User: How does this starting nanobody sit on its target, a Flavobacterium histidine kinase?

Target sequence: MQDKNGNIWFSNWSGVYRYDGKSFTSFTKSDGLVSDSVMRIIEDKNRNIWFGGAGGICRYDGKAFTCFTTKDGLINNGVWAILEDKKGNIWVGTRETGLSLYDGKTFINYSEYKH

Starting nanobody: QVQLVESGGGLVQAGDSLRLSCAASGRDFGFHMIGWFRQALGKEREFVAVIFWLGDYTYYTDSVKGRFTISRDNAKNTVYLQMNSLKPEDTAVYYCARYDFYQAGSNDFDRAFQYWGQGTQVTVSS

Predicted starting complex, target first:
């Protein structure tokens, strides 16, 4: 994933890496990630980078990680999908067909539902 | 596999109404969004409206707010776009699209939708 500053973000199951065109920077649990197993990386419209994987979802503002798990209201810690919508809300698709909607303050969780 | 079929397009006069239908078929009943996009001749395709399949989240582009209403009928697996007070500027091919939260896609909302219908022409004459 390339961000709007031209950095390339990727993961290899032992952390997250940022390539700035010159060198690599790694980020792990010791840097504040909730899990080194990251499956999804997105940039939001405010230039924050979101990471989702085996242990929840984290937001990186360029300085610090803010992470969210089931203890913070996320429906399931196994994150597979992240989408920012037109209103700036963050939709989080999880294991066991879970879905959380984050509005910047709270999570709205949807139970598995077949219509 | 997901299939989307639009219907209800046509030629109308300014001030008229039309209702577009998007009939969905396929086996995947996971959480998803259904959206309407439109493309006028010589222009890029643009977002019009979206509904979350559970029905309590909708969003409209500013130019159609108050005139267009997106809705769903779960029994028919169909999403509607009610278009009132139509203007010549609404002339376009209208596409129905679906975003599944559990499939790979673009990080950009306007480019994230994975399934698209063939489109239906709406022409509004003055």
């Amino acid at each position: 994933m390339q961000d709007k500053n031209g950095n390339i973000w990727f993961s290899n199951w032992s952390g997250v890496y940022r390539y700035d065109g010159k060198s690599f920077t790694s980020f792990t649990k010791s840097d504040g990630l909730v899990s080194d197993s990251v499956m999804r990386i997105i940039e939001d419209k405010n230039r924050n980078i979101w990471f989702g994987g085996a242990g929840g979802i984290c937001r990186y503002d360029g300085k610090a990680f803010t992470c969210f798990t089931t203890k913070d209201g996320l429906i399931n810690n196994g994150v597979w999908a992240i989408l920012e919508d037109k209103k700036g809300n963050i939709w989080v698709g999880t294991r066991e067909t879970g879905l959380s909607l984050y509005d910047g303050k709270t999570f709205i969780n949807y139970s598995e539902y077949k219509h | 596999q997901v299939q989307l079929v639009e219907s209800g397009g046509g030629l109308v006069q300014a001030g008229d109404s039309l209702r577009l239908s998007c009939a969905a078929s396929g086996r995947d009943f996971g959480f998803h969004m259904i959206g309407w996009f439109r493309q006028a001749l010589g222009k890029e395709r643009e977002f019009v409206a979206v509904i979350f399949w559970l029905g309590d989240y909708t969003y409209y582009t500013d130019s159609v707010k108050g005139r267009f209403t997106i809705s769903r009928d779960n029994a028919k697996n169909t999403v509607y776009l009610q278009m009132n007070s139509l203007k010549p500027e609404d002339t376009a091919v209208y596409y129905c699209a679906r975003y599944d939260f559990y499939q790979a896609g673009s990080n950009d909302f306007d480019r994230a939708f994975q399934y698209w219908g063939q489109g239906t022409q709406v022409t509004v004459s003055s």

Expert: All structures and outcomes here are unverified predictions from a model. Numbering runs sequentially along each chain, without an antibody scheme.

The binder's CDR1 and CDR2 loops lay aromatic side chains against the target's Trp91, Leu99 and Tyr110. CDR3 reaches the target's Leu83 and Thr97, and forms a salt bridge with its Lys86.

User: The first trial is L54H. What does it do?

Expert: The binder's Leu54 rests against the target's Tyr110. Histidine brings a predicted gain, and this design becomes the parent. His54 only grazes Tyr110, so contacts don't explain the improvement.

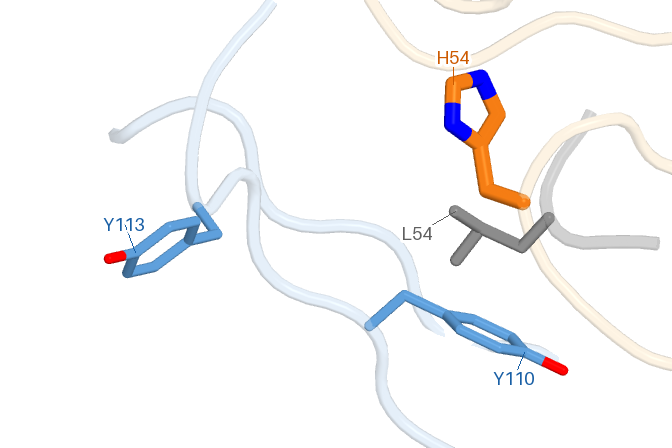
L54H near the target's Tyr110 and Tyr113, with the old side chain gray, the new one orange and target residues blue. In every panel, a dashed line is a polar contact in that particular model; the discussion ignores those that don't recur across predictions.

User: What about F31M with F52L?

Expert: Phe31 touches the target's Leu99 and Tyr110 through Glu112, while Phe52 meets its Trp91, Leu99 and Tyr110. The pair ranks lower. Leu52 keeps those partners, but Met31 moves toward the target's Thr97 and Gly98. Flat rings may cover this surface better, though either change could be responsible.

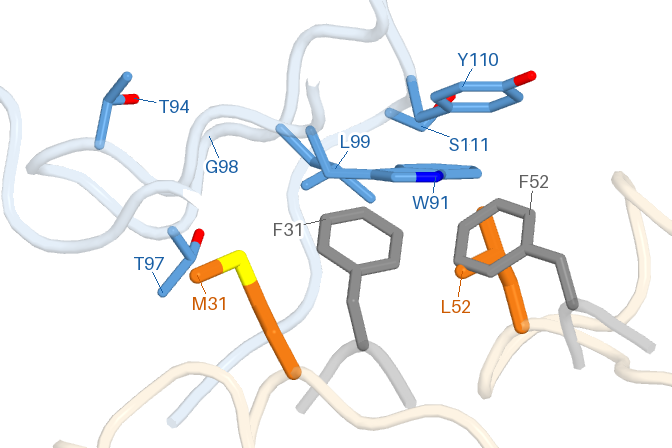
F31M and F52L with the target's Trp91, Thr97, Leu99 and Tyr110.

User: And M33Y?

Expert: Met33 lies against the target's Trp91. Predicted affinity falls sharply, and the model finds no reliable placement for Tyr33. A rigid, bulky ring probably cannot fit where flexible methionine does.

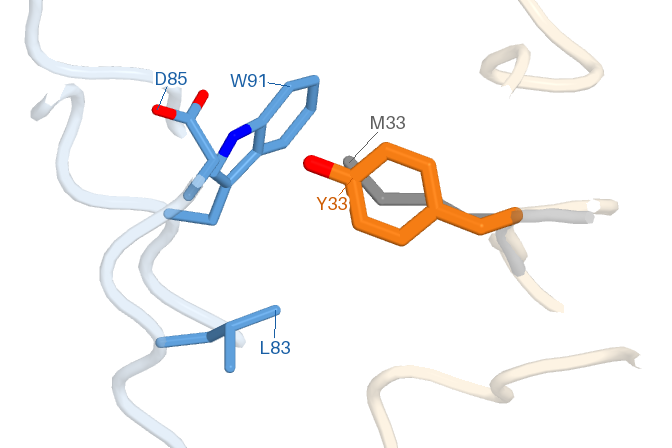
M33Y beside the target's Leu83, Asp85 and Trp91.

User: How does F31N fare alone?

Expert: It replaces the ring touching the target's Leu99 and Tyr110, and the predicted loss is large. No dependable pose emerges. Small, polar asparagine likely cannot supply the same hydrophobic cover.

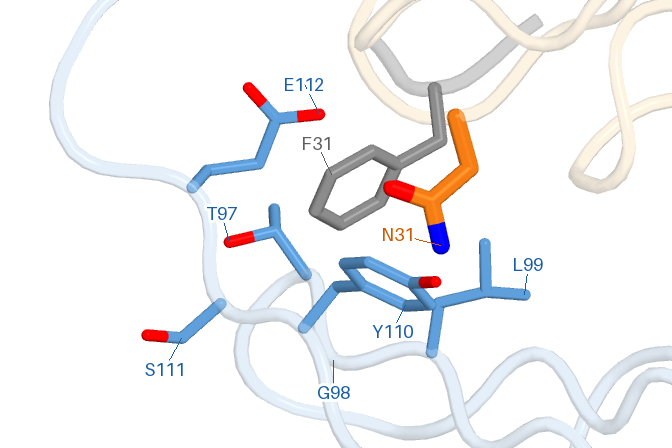
F31N, laid onto the parent's pose, near the target's Leu99, Tyr110 and Glu112.

User: Suppose G30K comes with F109N?

Expert: Gly30 brushes the target's Glu112, and Phe109 sits against its Leu83, Asp85 and Lys86. This variant ranks far lower, with its placement uncertain. Losing the ring may uncover Leu83, or losing glycine may strain CDR1.

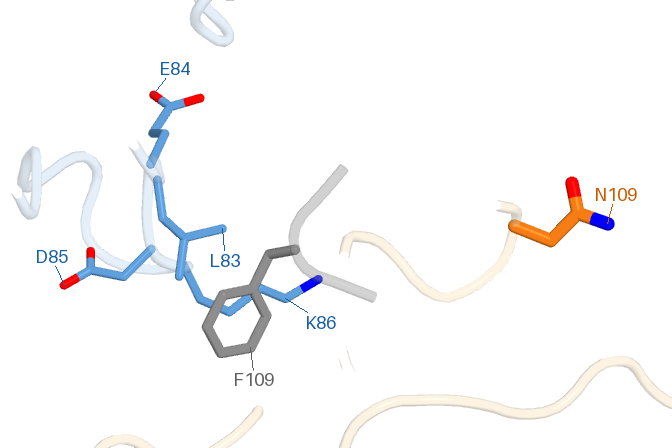
F109N, laid onto the parent's pose, by the target's Leu83, Asp85 and Lys86.

User: What happens with H54Y and F109Y?

Expert: His54 skims the target's Tyr110, while Phe109 covers its Leu83. The design underperforms badly in silico and has no trustworthy pose. Either added bulk at 54 or a buried hydroxyl at 109 could be the cause.

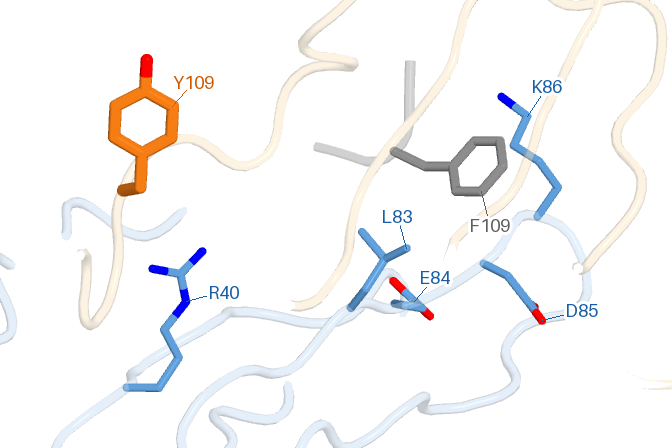
F109Y, laid onto the parent's pose, near the target's Leu83, Glu84 and Asp85.

User: And Y57A plus G105P?

Expert: Tyr57 hydrogen-bonds to the target's Asp85 and touches its Lys87 and Trp91. Gly105's backbone bonds to the target's Arg40. The variant is predicted to bind much worse, with no convincing arrangement. Alanine may leave a gap over Trp91, while proline restricts the loop and cannot donate a backbone hydrogen bond.

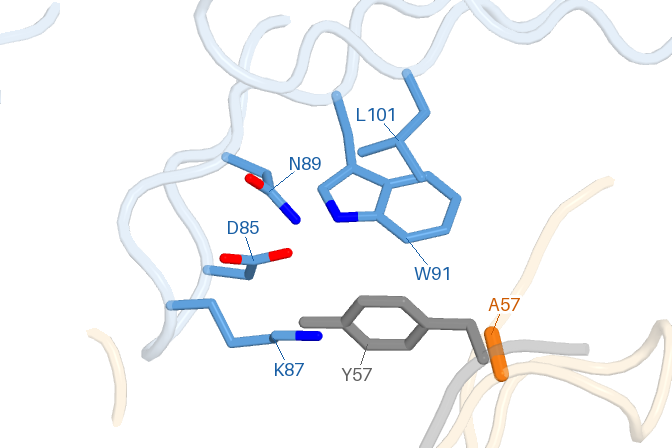
Y57A, laid onto the parent's pose, by the target's Asp85, Lys87 and Trp91.

User: What of D28G with Y102M?

Expert: Asp28 grazes the target's His115. Tyr102 contacts the target's Gly93 and Thr97, and hydrogen-bonds to its backbone at Thr97 and Gly98. The result is a predicted loss. Gly28 has no lasting partner, and Met102 touches the target's Trp80 and Thr97 without those bonds. Their absence may matter, though the changes aren't separated.

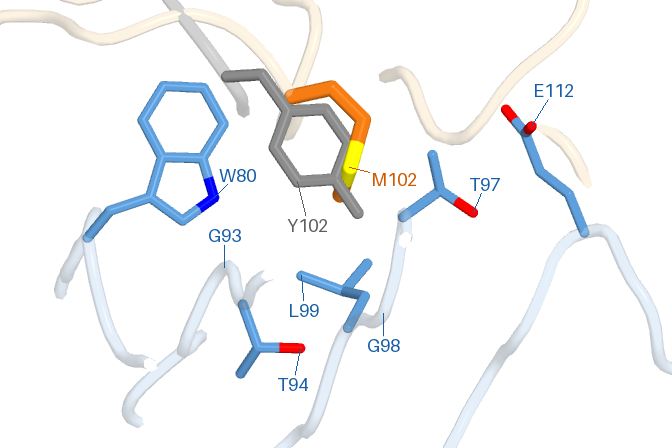
Y102M among the target's Trp80, Gly93, Thr97 and Gly98.

User: How about F31H and F52N?

Expert: Both phenylalanines lean on the target's Leu99 and Tyr110. Predicted affinity falls steeply, and the binder finds no clear seat. Making both positions polar probably leaves that hydrophobic patch poorly covered.

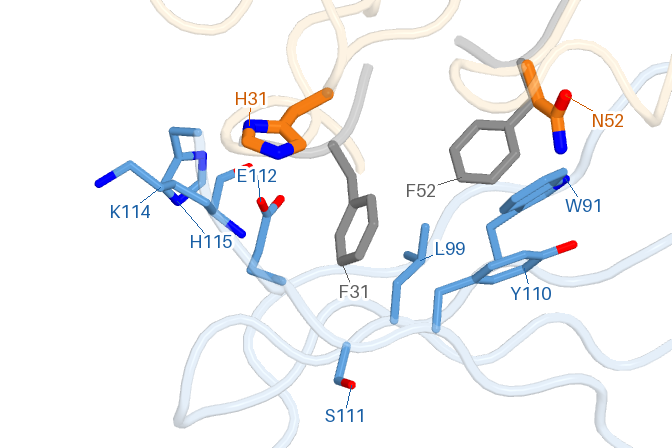
F31H and F52N, laid onto the parent's pose, near the target's Trp91, Leu99 and Tyr110.

User: What does Y57F do alongside N107G?

Expert: Tyr57 bonds to the target's Asp85 and touches its Lys87 and Trp91, while Asn107 contacts its Ile42. The pair outperforms the parent in silico and is carried forward.

The pose shifts. Phe57 lies on the target's Trp91, Leu99 and Tyr110, and Gly107 makes a backbone-to-backbone hydrogen bond with its Glu84. The binder's Phe31 leaves the target's Leu99 and Tyr110 for Thr97, and the binder's Val50 reaches the target's Trp91. Dropping the hydroxyl may favor a greasier seat, and glycine may let CDR3 approach more closely, but neither is tested alone.

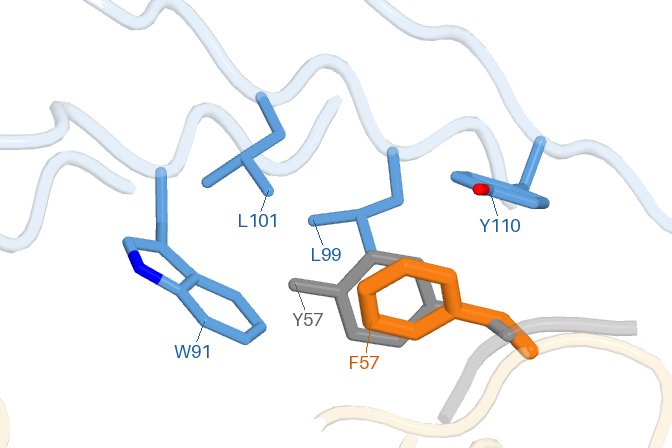
Y57F, with the old binder laid onto the new pose, by the target's Trp91, Leu99 and Tyr110.

User: And F57L with A104S?

Expert: Phe57 covers the target's Trp91, Leu99 and Tyr110, whereas Ala104 just brushes its Arg40. The design ranks higher and becomes the parent.

Leu57 meets the target's Trp91, Leu101 and Tyr110, and Ser104 still only grazes Arg40. The binder's Phe52 gains contact with the target's Tyr110, and its His54 touches the target's Thr97 and bonds backbone to backbone with Glu112. Compact leucine may let CDR2 settle, although serine could contribute.

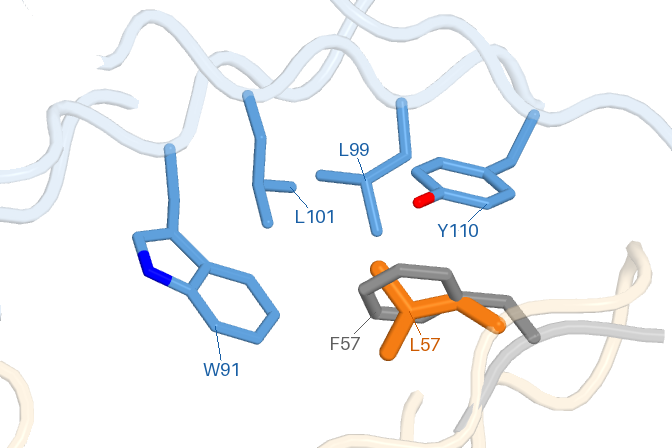
F57L against the target's Trp91, Leu99, Leu101 and Tyr110.

User: What follows from F31S and D108S?

Expert: Phe31 now lies over the target's Gly93, Thr94, Thr97 and Gly98, and Asp108 is at the fringe of its Glu84. There is a large predicted loss, with no settled pose. Losing the ring is a plausible cause, given F31N, though that was tested before the shift.

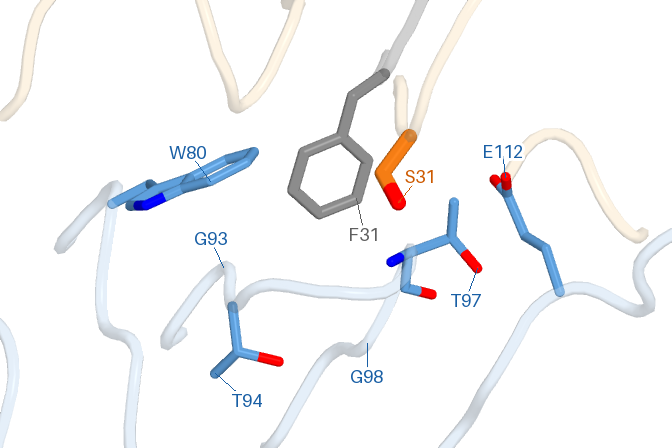
F31S near the target's Gly93, Thr94, Thr97 and Gly98.

User: And D56E?

Expert: Asp56 forms a salt bridge with the target's Lys114. The variant ranks far lower. Glu56 holds no stable contact, the binder's Met33 loses the target's Trp91, and its Phe52 loses the target's Tyr110. The charge is unchanged, so the extra length probably upsets the loop's geometry.

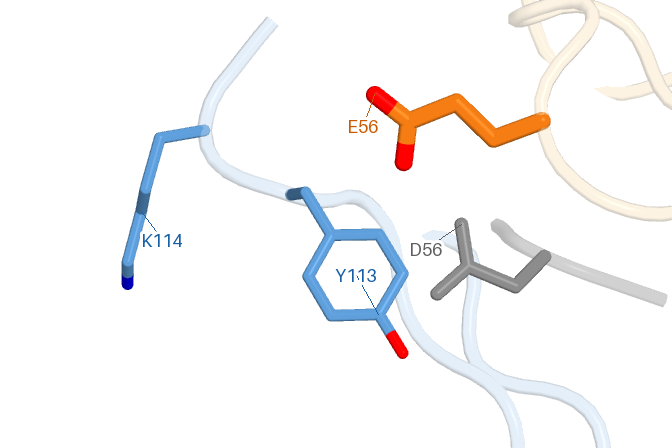
D56E beside the target's Tyr113 and Lys114.

User: What about F31H with H54S?

Expert: Phe31 covers the target's surface around Gly93 and Thr97, while His54 touches that Thr97 and bonds to the target's Glu112 backbone. This combination is predicted to bind worse. His31 hydrogen-bonds to the target's Trp80 and Gly98 backbone, but Ser54 scarcely reaches Glu112, and the binder's Asp56 loses its salt bridge. The new bonds apparently don't make up for a looser CDR2.

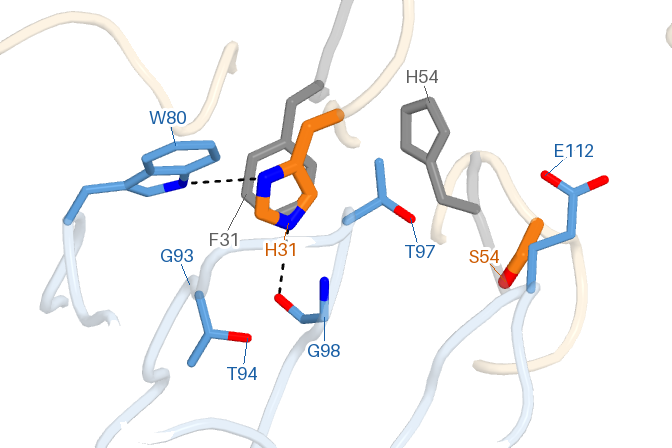
F31H and H54S with the target's Trp80, Thr97, Gly98 and Glu112.

User: And F31P with Y102F?

Expert: Phe31 rests around the target's Gly93 and Thr97, and Tyr102 now leans on its Trp80. Predicted affinity falls a long way. Phe102 stays against Trp80, but Pro31 only brushes it, and the binder's Met33, Phe52 and His54 lose contacts. Proline may distort CDR1 as well as remove the aromatic face, though Y102F could share the blame.

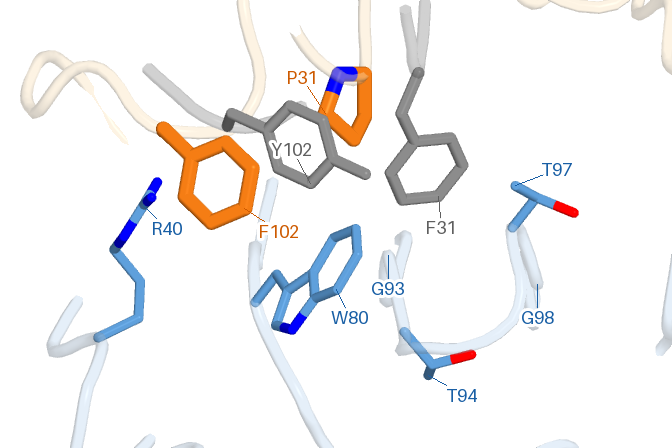
F31P and Y102F near the target's Trp80, Gly93 and Thr97.

User: Which design comes out best overall?

Expert: The one carrying L54H, Y57L, A104S and N107G. It ranks far higher than the start, with a confidently predicted interface.

Its sequence is: QVQLVESGGGLVQAGDSLRLSCAASGRDFGFHMIGWFRQALGKEREFVAVIFWHGDLTYYTDSVKGRFTISRDNAKNTVYLQMNSLKPEDTAVYYCARYDFYQSGSGDFDRAFQYWGQGTQVTVSS

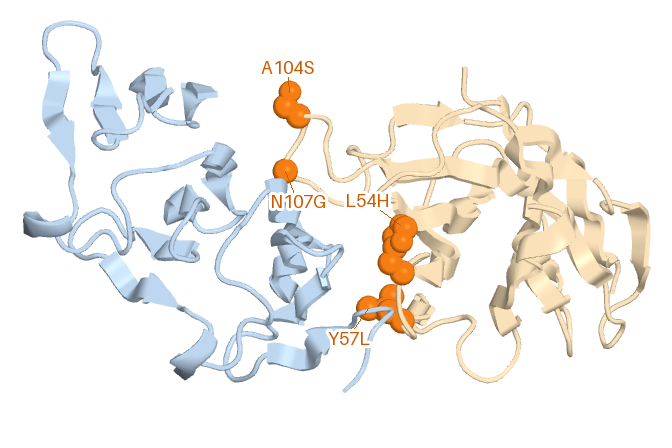
The final complex, with the target pale blue, the binder pale orange and side chains that differ from the start as orange spheres.

User: So what does this target want from a binder?

Expert: The predictions favor hydrophobic cover over the target's Trp91, Leu99, Leu101 and Tyr110, supplied by the binder's Met33, Val50, Phe52, Leu57 and Phe101. They also favor the binder's Phe31 over the target's Gly93 and Thr97, and its Phe109 over the target's Leu83.

Around that core, the preferred design pairs its short, acidic Asp56 with the target's Lys114, and uses the backbones of His54 and Gly107 to bond with the target's Glu112 and Glu84.

The clearest things to avoid, each tested alone, are a small polar residue at binder position 31, a bulky ring at 33 and a longer acid at 56. Replacing the binder's Phe52, Tyr102 or Phe109 also looks unfavorable, but that evidence comes only from paired changes.